# Nanobody variants against a PqqD family protein

Target, a PqqD family protein from Bacillaceae: MRRQYIRNDECEATQLNDEWLILNTNNFTVTKVNEVGGFCWNLLSEIQTISDLAYAVEKHFDGAGSNEKVRQELSEFMNELLKCELIHLVS

Starting binder, a 117-residue nanobody (VHH): QVQLVESGGGLVQPGGSLRLSCAASRSLSDFLGVGWYRQAPGKERESVASHLINGNTRYADSVKGRFTISRDNAKNTVYLQMNSLKPEDTAVYYCTTVDLRSHRQSWGQGTQVTVSS

Folding the sequences together gives this model.
Amino acid sequence: MRRQYIRNDECEATQLNDEWLILNTNNFTVTKVNEVGGFCWNLLSEIQTISDLAYAVEKHFDGAGSNEKVRQELSEFMNELLKCELIHLVS
Amino acid sequence: QVQLVESGGGLVQPGGSLRLSCAASRSLSDFLGVGWYRQAPGKERESVASHLINGNTRYADSVKGRFTISRDNAKNTVYLQMNSLKPEDTAVYYCTTVDLRSHRQSWGQGTQVTVSS
């Protein structure tokens, strides 16, 4: 029921100015993410659930919005990262 | 646009060494990442080594400890030093880059490496 996510080993992120760029070294594709996305990417070095990420985002960022909104946005973000092959499901 | 020209391939005995070169038509500082891929007959292209603008390098598990990626920025050239070569390293080796600004990927035409006793 609760999905667990972790980043793929083949992906490397770098921050250039206010942008985060994630390179998939298997296919040399680039995905751009915002500051919240980069924060989540760092956490995804270890297994995370949406609840884990939402809690961390709400603690770190002022004005993140309601827990429901944050969780919905994170769910959509995880789906995008899965589609881009930057993360995978553990369970 | 960038042109990438690989060289240094050839026929080598198991346990031997080769150094591949990839000359780029632009400064290496223009790339988010540079890398080496290989494709053996009948197999999918696979990543071998990469060097990111932040200095990080990555290697496929099958080549760790034997291959080293490096750069010479003055010559706009990326290298792959291949030591302790094995028959399973036989493939066409491709240089690739990702443009820092456009994120466009570019590929060289490849150089053949054959490891055979």

## The site

The site comprises strand residues between target Glu12 and Lys32, together with loop residues Asp9, Glu10 and Thr25 to Asn27. Target Leu21, Leu23, Phe28 and Val30 supply nonpolar surface, while Asp9, Glu10 and Glu12 form an acidic edge. The starting binder meets Leu21 and Val30 with CDR1, the acidic edge and Leu23 with CDR2, and Phe28 and Val30 with CDR3. Its framework residues Tyr37 and Ser47 hydrogen-bond to the backbone around target Thr25.

All structures here are predictions, and every statement about binding rests on computed assessment of their interfaces, with nothing measured. Each variant is made from and compared with the template, the best design up to that point. Numbering is sequential along each chain and follows no antibody scheme.

## CDR2 and the surface around target Phe28

R58K ranks about the same as the template, which stays unchanged. Like the arginine, binder Lys58 in CDR2 hydrogen-bonds to the backbone of target Asp9 and forms a salt bridge with Glu12, although it no longer packs against Glu10. Either long, positive side chain appears to suit this acidic edge.

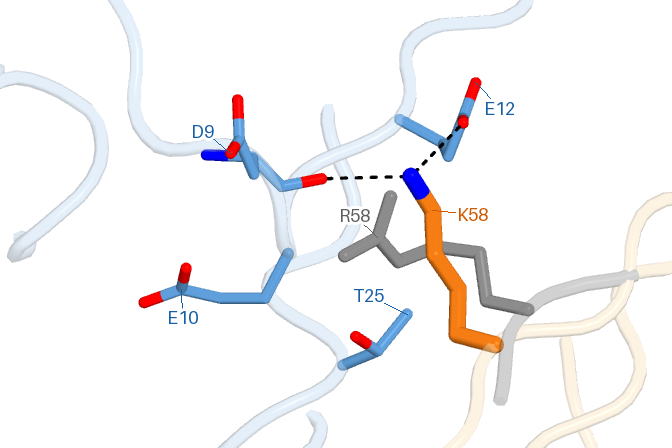
R58K beside target Asp9, Glu10 and Glu12, with the old side chain in gray, the new one in orange and target residues in blue. These views use one predicted model apiece and draw its polar contacts as dashes; only those that persist from model to model count as bonds in the text.

S50V/T96I ranks better and becomes the template. Binder positions 50 (CDR2) and 96 (CDR3) both lie against target Phe28 before and after the edits, and Val50 also reaches target Thr25. Exchanging small hydroxyl-bearing side chains for branched hydrocarbons plausibly gives the aromatic ring a better nonpolar cover, though neither edit can be credited alone.

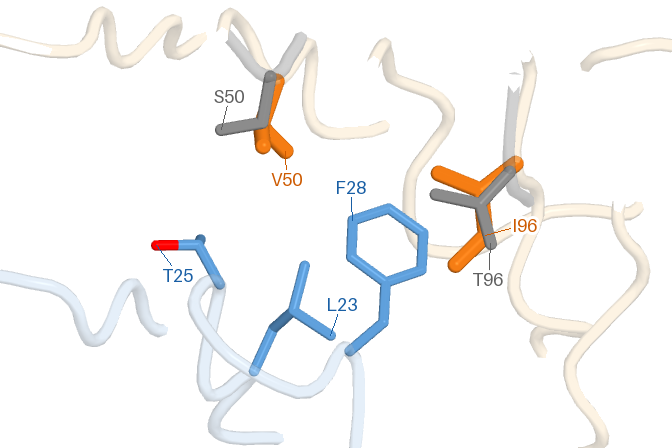
S50V/T96I with target Leu23, Thr25 and Phe28.

L52F is predicted to bind better and is carried forward. Binder Leu52 in CDR2 packs against target Glu12 and Leu23, and phenylalanine keeps both while extending over Ala13 and Thr14. The broader, flat side chain seems to cover this strand more fully, outweighing losses elsewhere such as the contact between binder Leu100 and target Leu16.

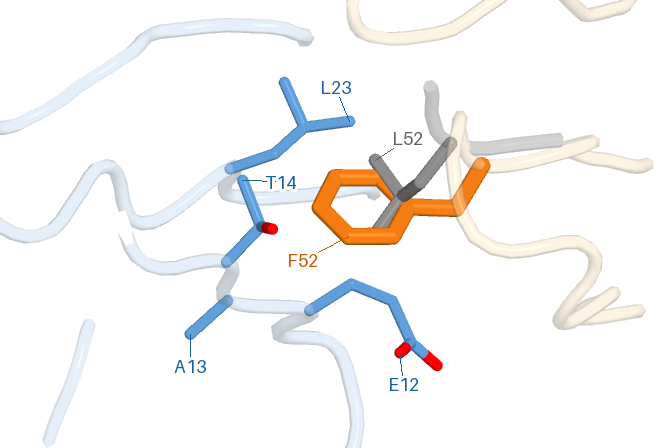
L52F with target Glu12, Ala13, Thr14 and Leu23.

## CDR1 and CDR3 along the target strands

L32W/V98Y scores far below the template. Binder Leu32 in CDR1 ordinarily rests on target Leu21 and Val30, and binder Val98 in CDR3 on target Phe28. With both enlarged to aromatics, the model cannot place the nanobody with confidence. Crowding is a reasonable guess, but there are no reliable new contacts to test it against.

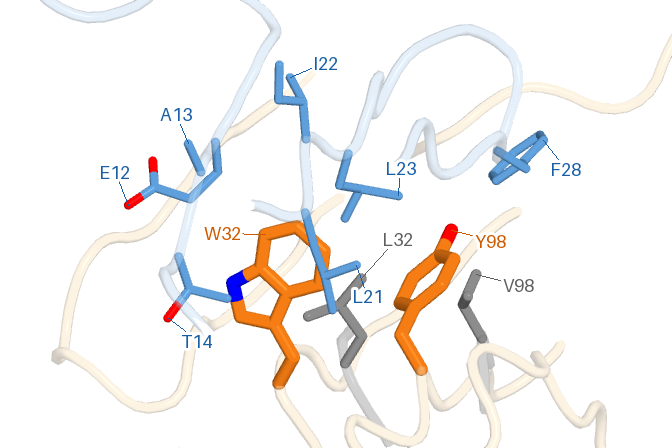
L32W/V98Y with target residues including Leu21, Leu23 and Phe28.

Q105L ranks worse. Binder Gln105 in CDR3 packs against target Phe28 and hydrogen-bonds to the backbone of Asn27 and Phe28. Leucine preserves the packing but has no polar group to make those bonds, which suggests that this position needs to engage the backbone as well as the ring.

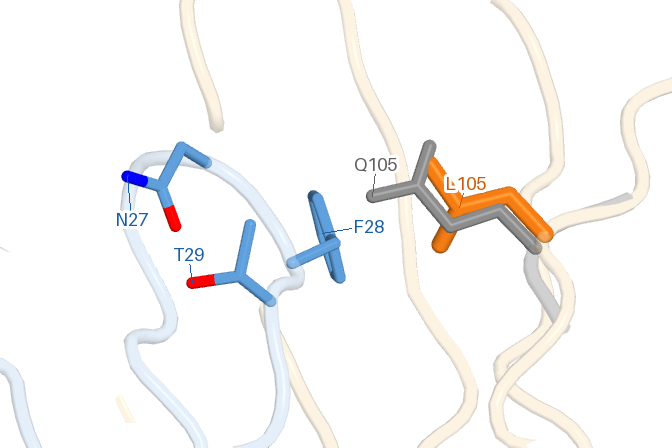
Q105L with target Asn27, Phe28 and Thr29.

By the model, L32F/I96T is far less likely to bind. Binder Phe32 retains target Leu21 and Val30 and adds Ala13, Thr14, Ile22 and Leu23, while position 96, back to threonine, still touches target Phe28. The wider contact does not explain the result. The ring may fit awkwardly, or the loss of nonpolar bulk at 96 may be costly, and this pair cannot separate the two.

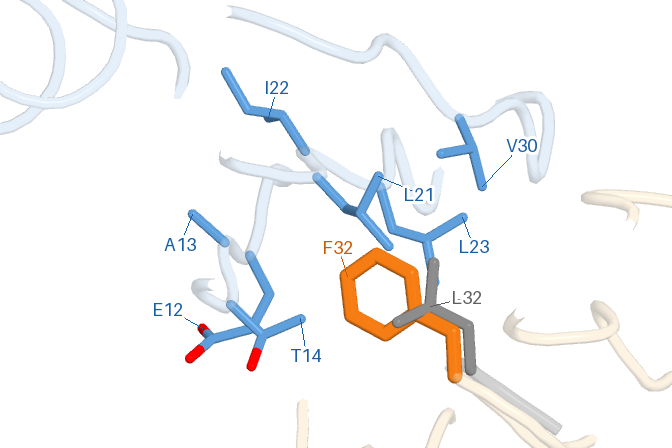
L32F with target residues including Thr14, Leu21, Leu23 and Val30.

## The acidic edge and the CDR3 flank

R58Y scores below the template. Here binder Arg58 packs against target Glu10, and tyrosine keeps that contact while adding Thr25. Since lysine is tolerated at this position, the likeliest cost is the removal of a flexible, positive side chain from an acidic neighborhood.

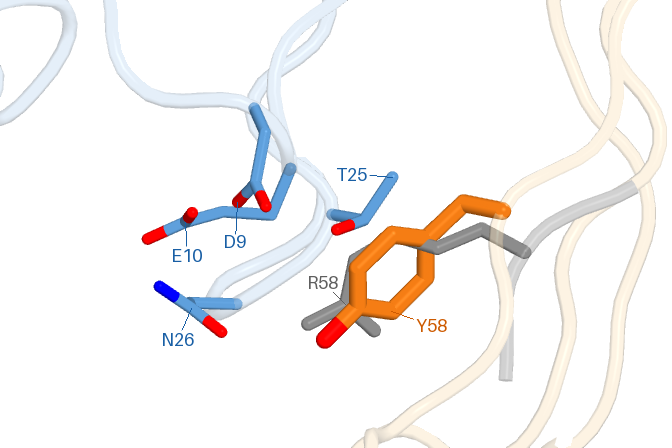
R58Y with target Asp9, Glu10, Thr25 and Asn26.

I53H/H103V is predicted to bind worse. Binder position 53 in CDR2 only grazes target Thr14 with either side chain, and position 103 in CDR3 packs on target Val30 as either histidine or valine. These nearly unchanged contacts leave the decline unexplained.

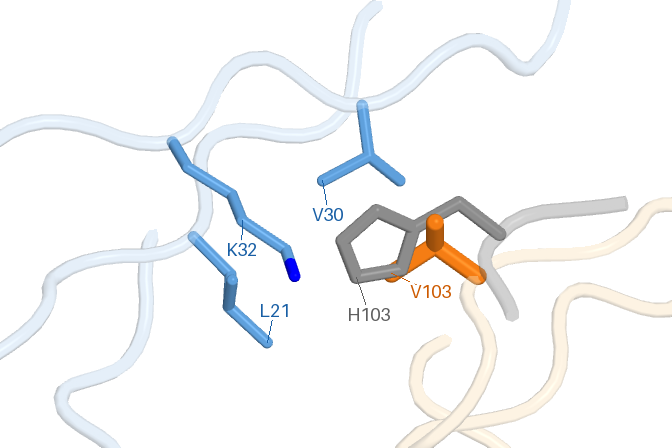
H103V with target Leu21, Val30 and Lys32.

H103L/Q105L also ranks worse. Binder Leu103 adds target Leu21 to the existing contact with Val30, but Leu105 again gives up the hydrogen bonds to the backbone of target Asn27 and Phe28. Q105L is unfavorable alone, and the extra nonpolar packing at 103 evidently does not make up for it.

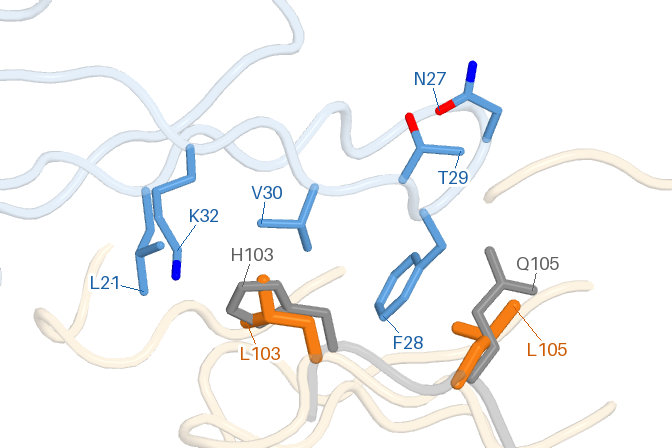
H103L/Q105L with target residues including Leu21, Asn27, Phe28 and Val30.

N54T/Q105R scores above the template and replaces it. Binder position 54 in CDR2 remains peripheral, shifting its faint contact from target Glu12 and Ala13 to Ala13 and Thr14. Binder Arg105 loses the hydrogen bond to the Phe28 backbone but, unlike leucine, keeps the one to Asn27 while packing on the Phe28 ring. Elsewhere, binder Val98 gains target Leu23, and binder Tyr37 loses its bonds to the Asn26 and Asn27 backbone. These mixed changes do not show which edit supplies the gain.

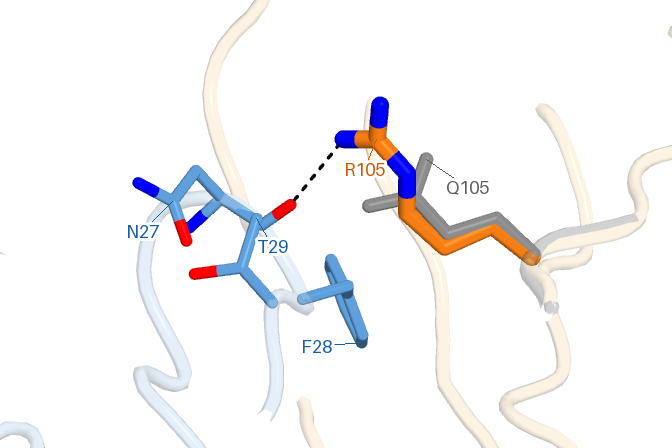
Q105R with target Asn27, Phe28 and Thr29.

## CDR1 and its neighbors

L32Y/R58N is predicted to bind far worse. Binder Tyr32 hydrogen-bonds to the backbone of target Glu12 and Leu21 and packs on Thr14, Leu23 and Val30, but leucine's packing on Leu21 is gone. The short, neutral Asn58 loses arginine's bond to the target Asp9 backbone and its contact with Glu10. Binder Phe52 also slips off target Ala13 and Thr14, so the new hydrogen bonds may come at the expense of the surrounding fit.

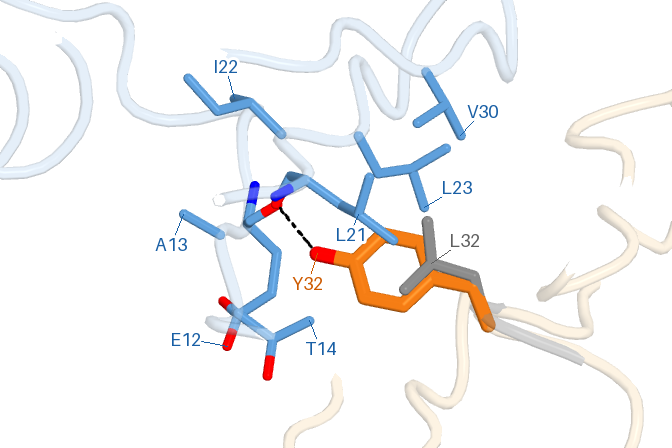
L32Y with target residues including Glu12, Thr14, Leu21, Leu23 and Val30.

G35W/I96R ranks far below the template. Binder Gly35 in CDR1 lies just within reach of target Phe28, and binder Ile96 packs against the same ring. The variant yields no dependable docked arrangement. Tryptophan may find no room where glycine sits, and arginine brings a charge to a nonpolar contact, so either could be responsible.

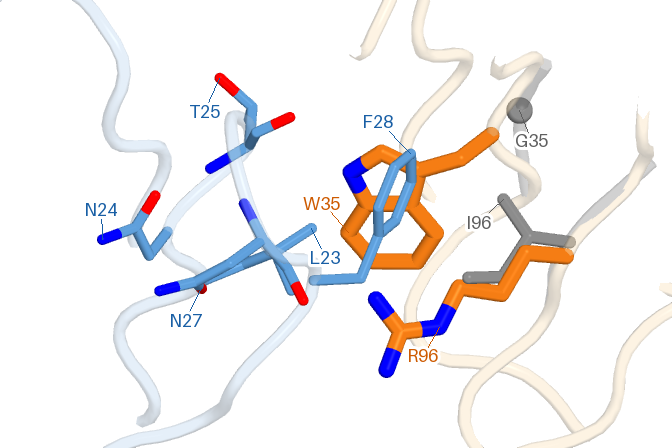
G35W/I96R laid onto the earlier design's pose, with target residues including Leu23, Thr25 and Phe28.

The model rates L32E/G35M far less likely to bind, and again the binder's placement is uncertain. Glutamate would set a negative charge where binder Leu32 meets target Leu21 and Val30, while methionine would add bulk at binder position 35, near target Phe28. Both are plausible liabilities, but neither is isolated.

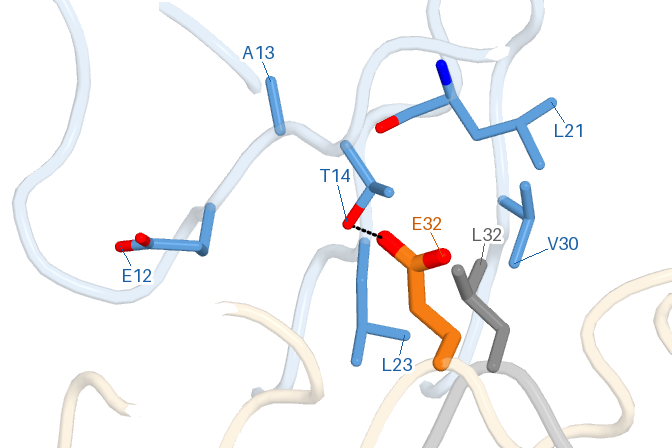
L32E with target residues including Leu21, Leu23 and Val30.

## CDR2 and CDR1 around target Leu23

F52T/H103M ranks worse. Binder Thr52 hydrogen-bonds to target Glu12 and still packs against it, but abandons Ala13, Thr14 and Leu23. Binder Met103 keeps target Val30 and adds target Lys32. The lost coverage at 52 is a likely cause, consistent with the gain from L52F, though the methionine may contribute.

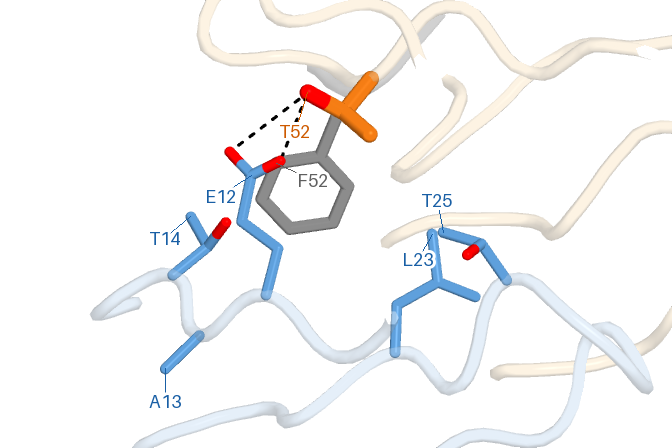
F52T with target Glu12, Ala13, Thr14 and Leu23.

F52Y/R58S scores far below the template. Binder Tyr52 bonds to the backbone of target Glu12 and packs on Glu12, Leu23 and Thr25, leaving Ala13 and Thr14. Binder Ser58 only brushes target Thr25 and no longer reaches Asp9 or Glu10. The ring's shift and the loss of the long, positive side chain could both matter.

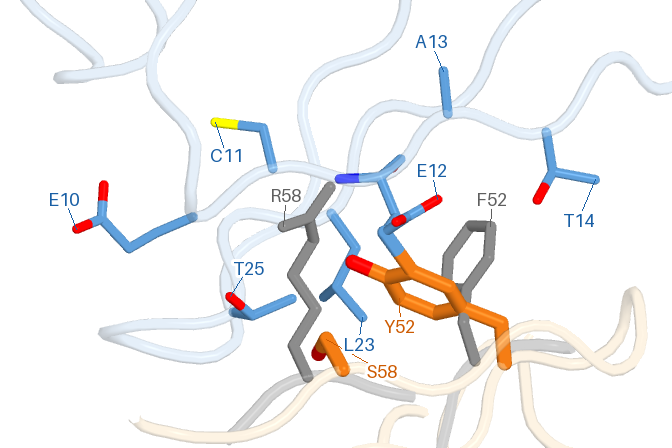
F52Y/R58S with target residues including Glu10, Glu12, Thr14, Leu23 and Thr25.

With F52W, the design is predicted to bind worse. Binder Trp52 keeps target Leu23, gains Phe28 and hydrogen-bonds to Thr25, but loses Glu12, Ala13 and Thr14. This single edit suggests that lying along that strand matters more than ring size or an added hydrogen bond.

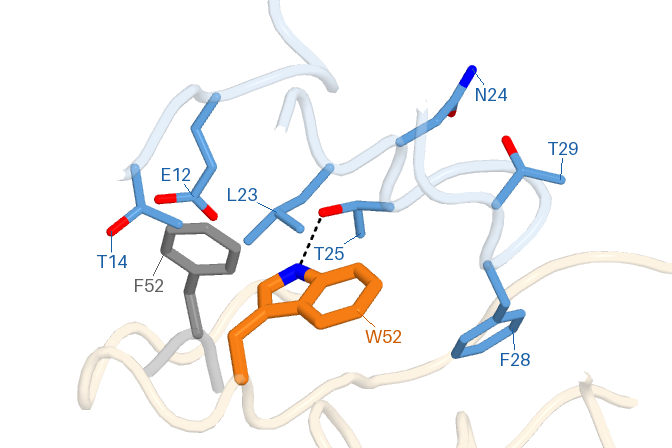
F52W with target residues including Glu12, Thr14, Leu23, Thr25 and Phe28.

L32P ranks far worse. Binder Leu32 packs on target Leu21 and Val30, whereas proline makes only marginal contact with Leu23 and Val30. Binder Ser47 also loses its bond to the target Thr25 backbone. Proline's short reach and constrained backbone may both disturb how CDR1 sits, and with no second edit the decline traces to position 32.

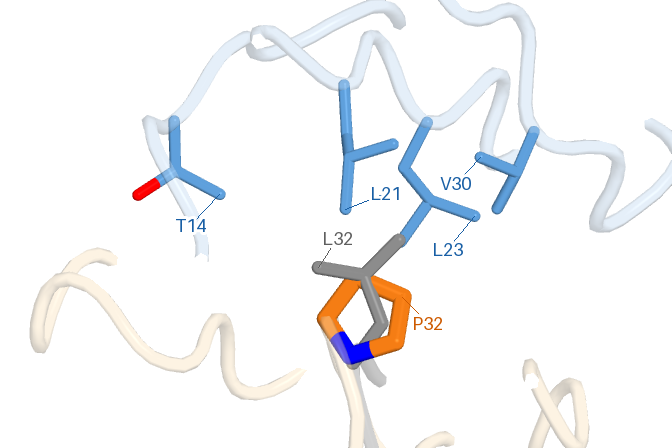
L32P with target Thr14, Leu21, Leu23 and Val30.

## The resulting interface

The best design overall carries S50V/L52F/N54T/T96I/Q105R. It ranks far better than the starting nanobody, and its interface is predicted with confidence.

Final binder: QVQLVESGGGLVQPGGSLRLSCAASRSLSDFLGVGWYRQAPGKERESVAVHFITGNTRYADSVKGRFTISRDNAKNTVYLQMNSLKPEDTAVYYCITVDLRSHRRSWGQGTQVTVSS

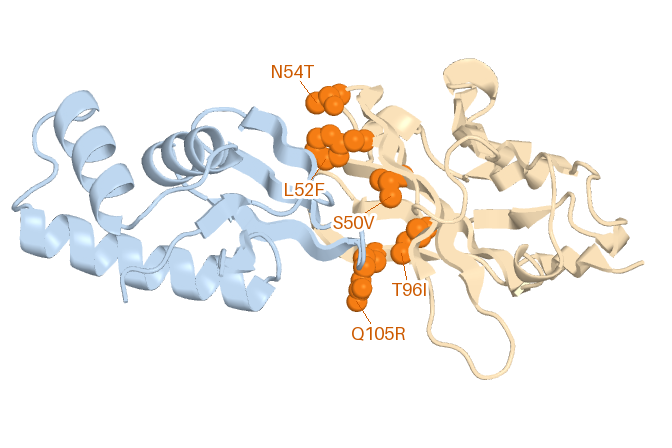
The whole final complex, with the target in pale blue, the binder in pale orange and side chains that differ from the start as orange spheres.

## What this target wants from a binder

The predictions favor compact, nonpolar side chains over the target's strands. Binder Val50, Ile96 and Val98 surround target Phe28, while binder Leu32 covers target Leu21 and Val30. Every variant that replaces Leu32 ranks far worse, although only proline is tested alone. At binder position 52, phenylalanine is preferred, spanning target Glu12, Ala13, Thr14 and Leu23 as none of the other side chains tried there does.

Around this core, the model favors long, polar side chains. Binder position 58 suits arginine or lysine at the acidic edge, and position 105 suits arginine or glutamine, which can both bond to the target Asn27 backbone and pack on Phe28. Binder Ser47 and Asn56 add hydrogen bonds to the target Thr25 backbone and Glu12, respectively, but their importance is untested.

The predictions argue against proline at binder position 32, tryptophan at 52, neutral replacements at 58 and leucine at 105. On the weaker evidence of paired edits, they also discourage aromatics or charge at 32, bulk at Gly35 or Val98, charge at 96 and replacement of His103. Added contacts or hydrogen bonds do not by themselves improve predicted binding, and several variants that gain them rank worse.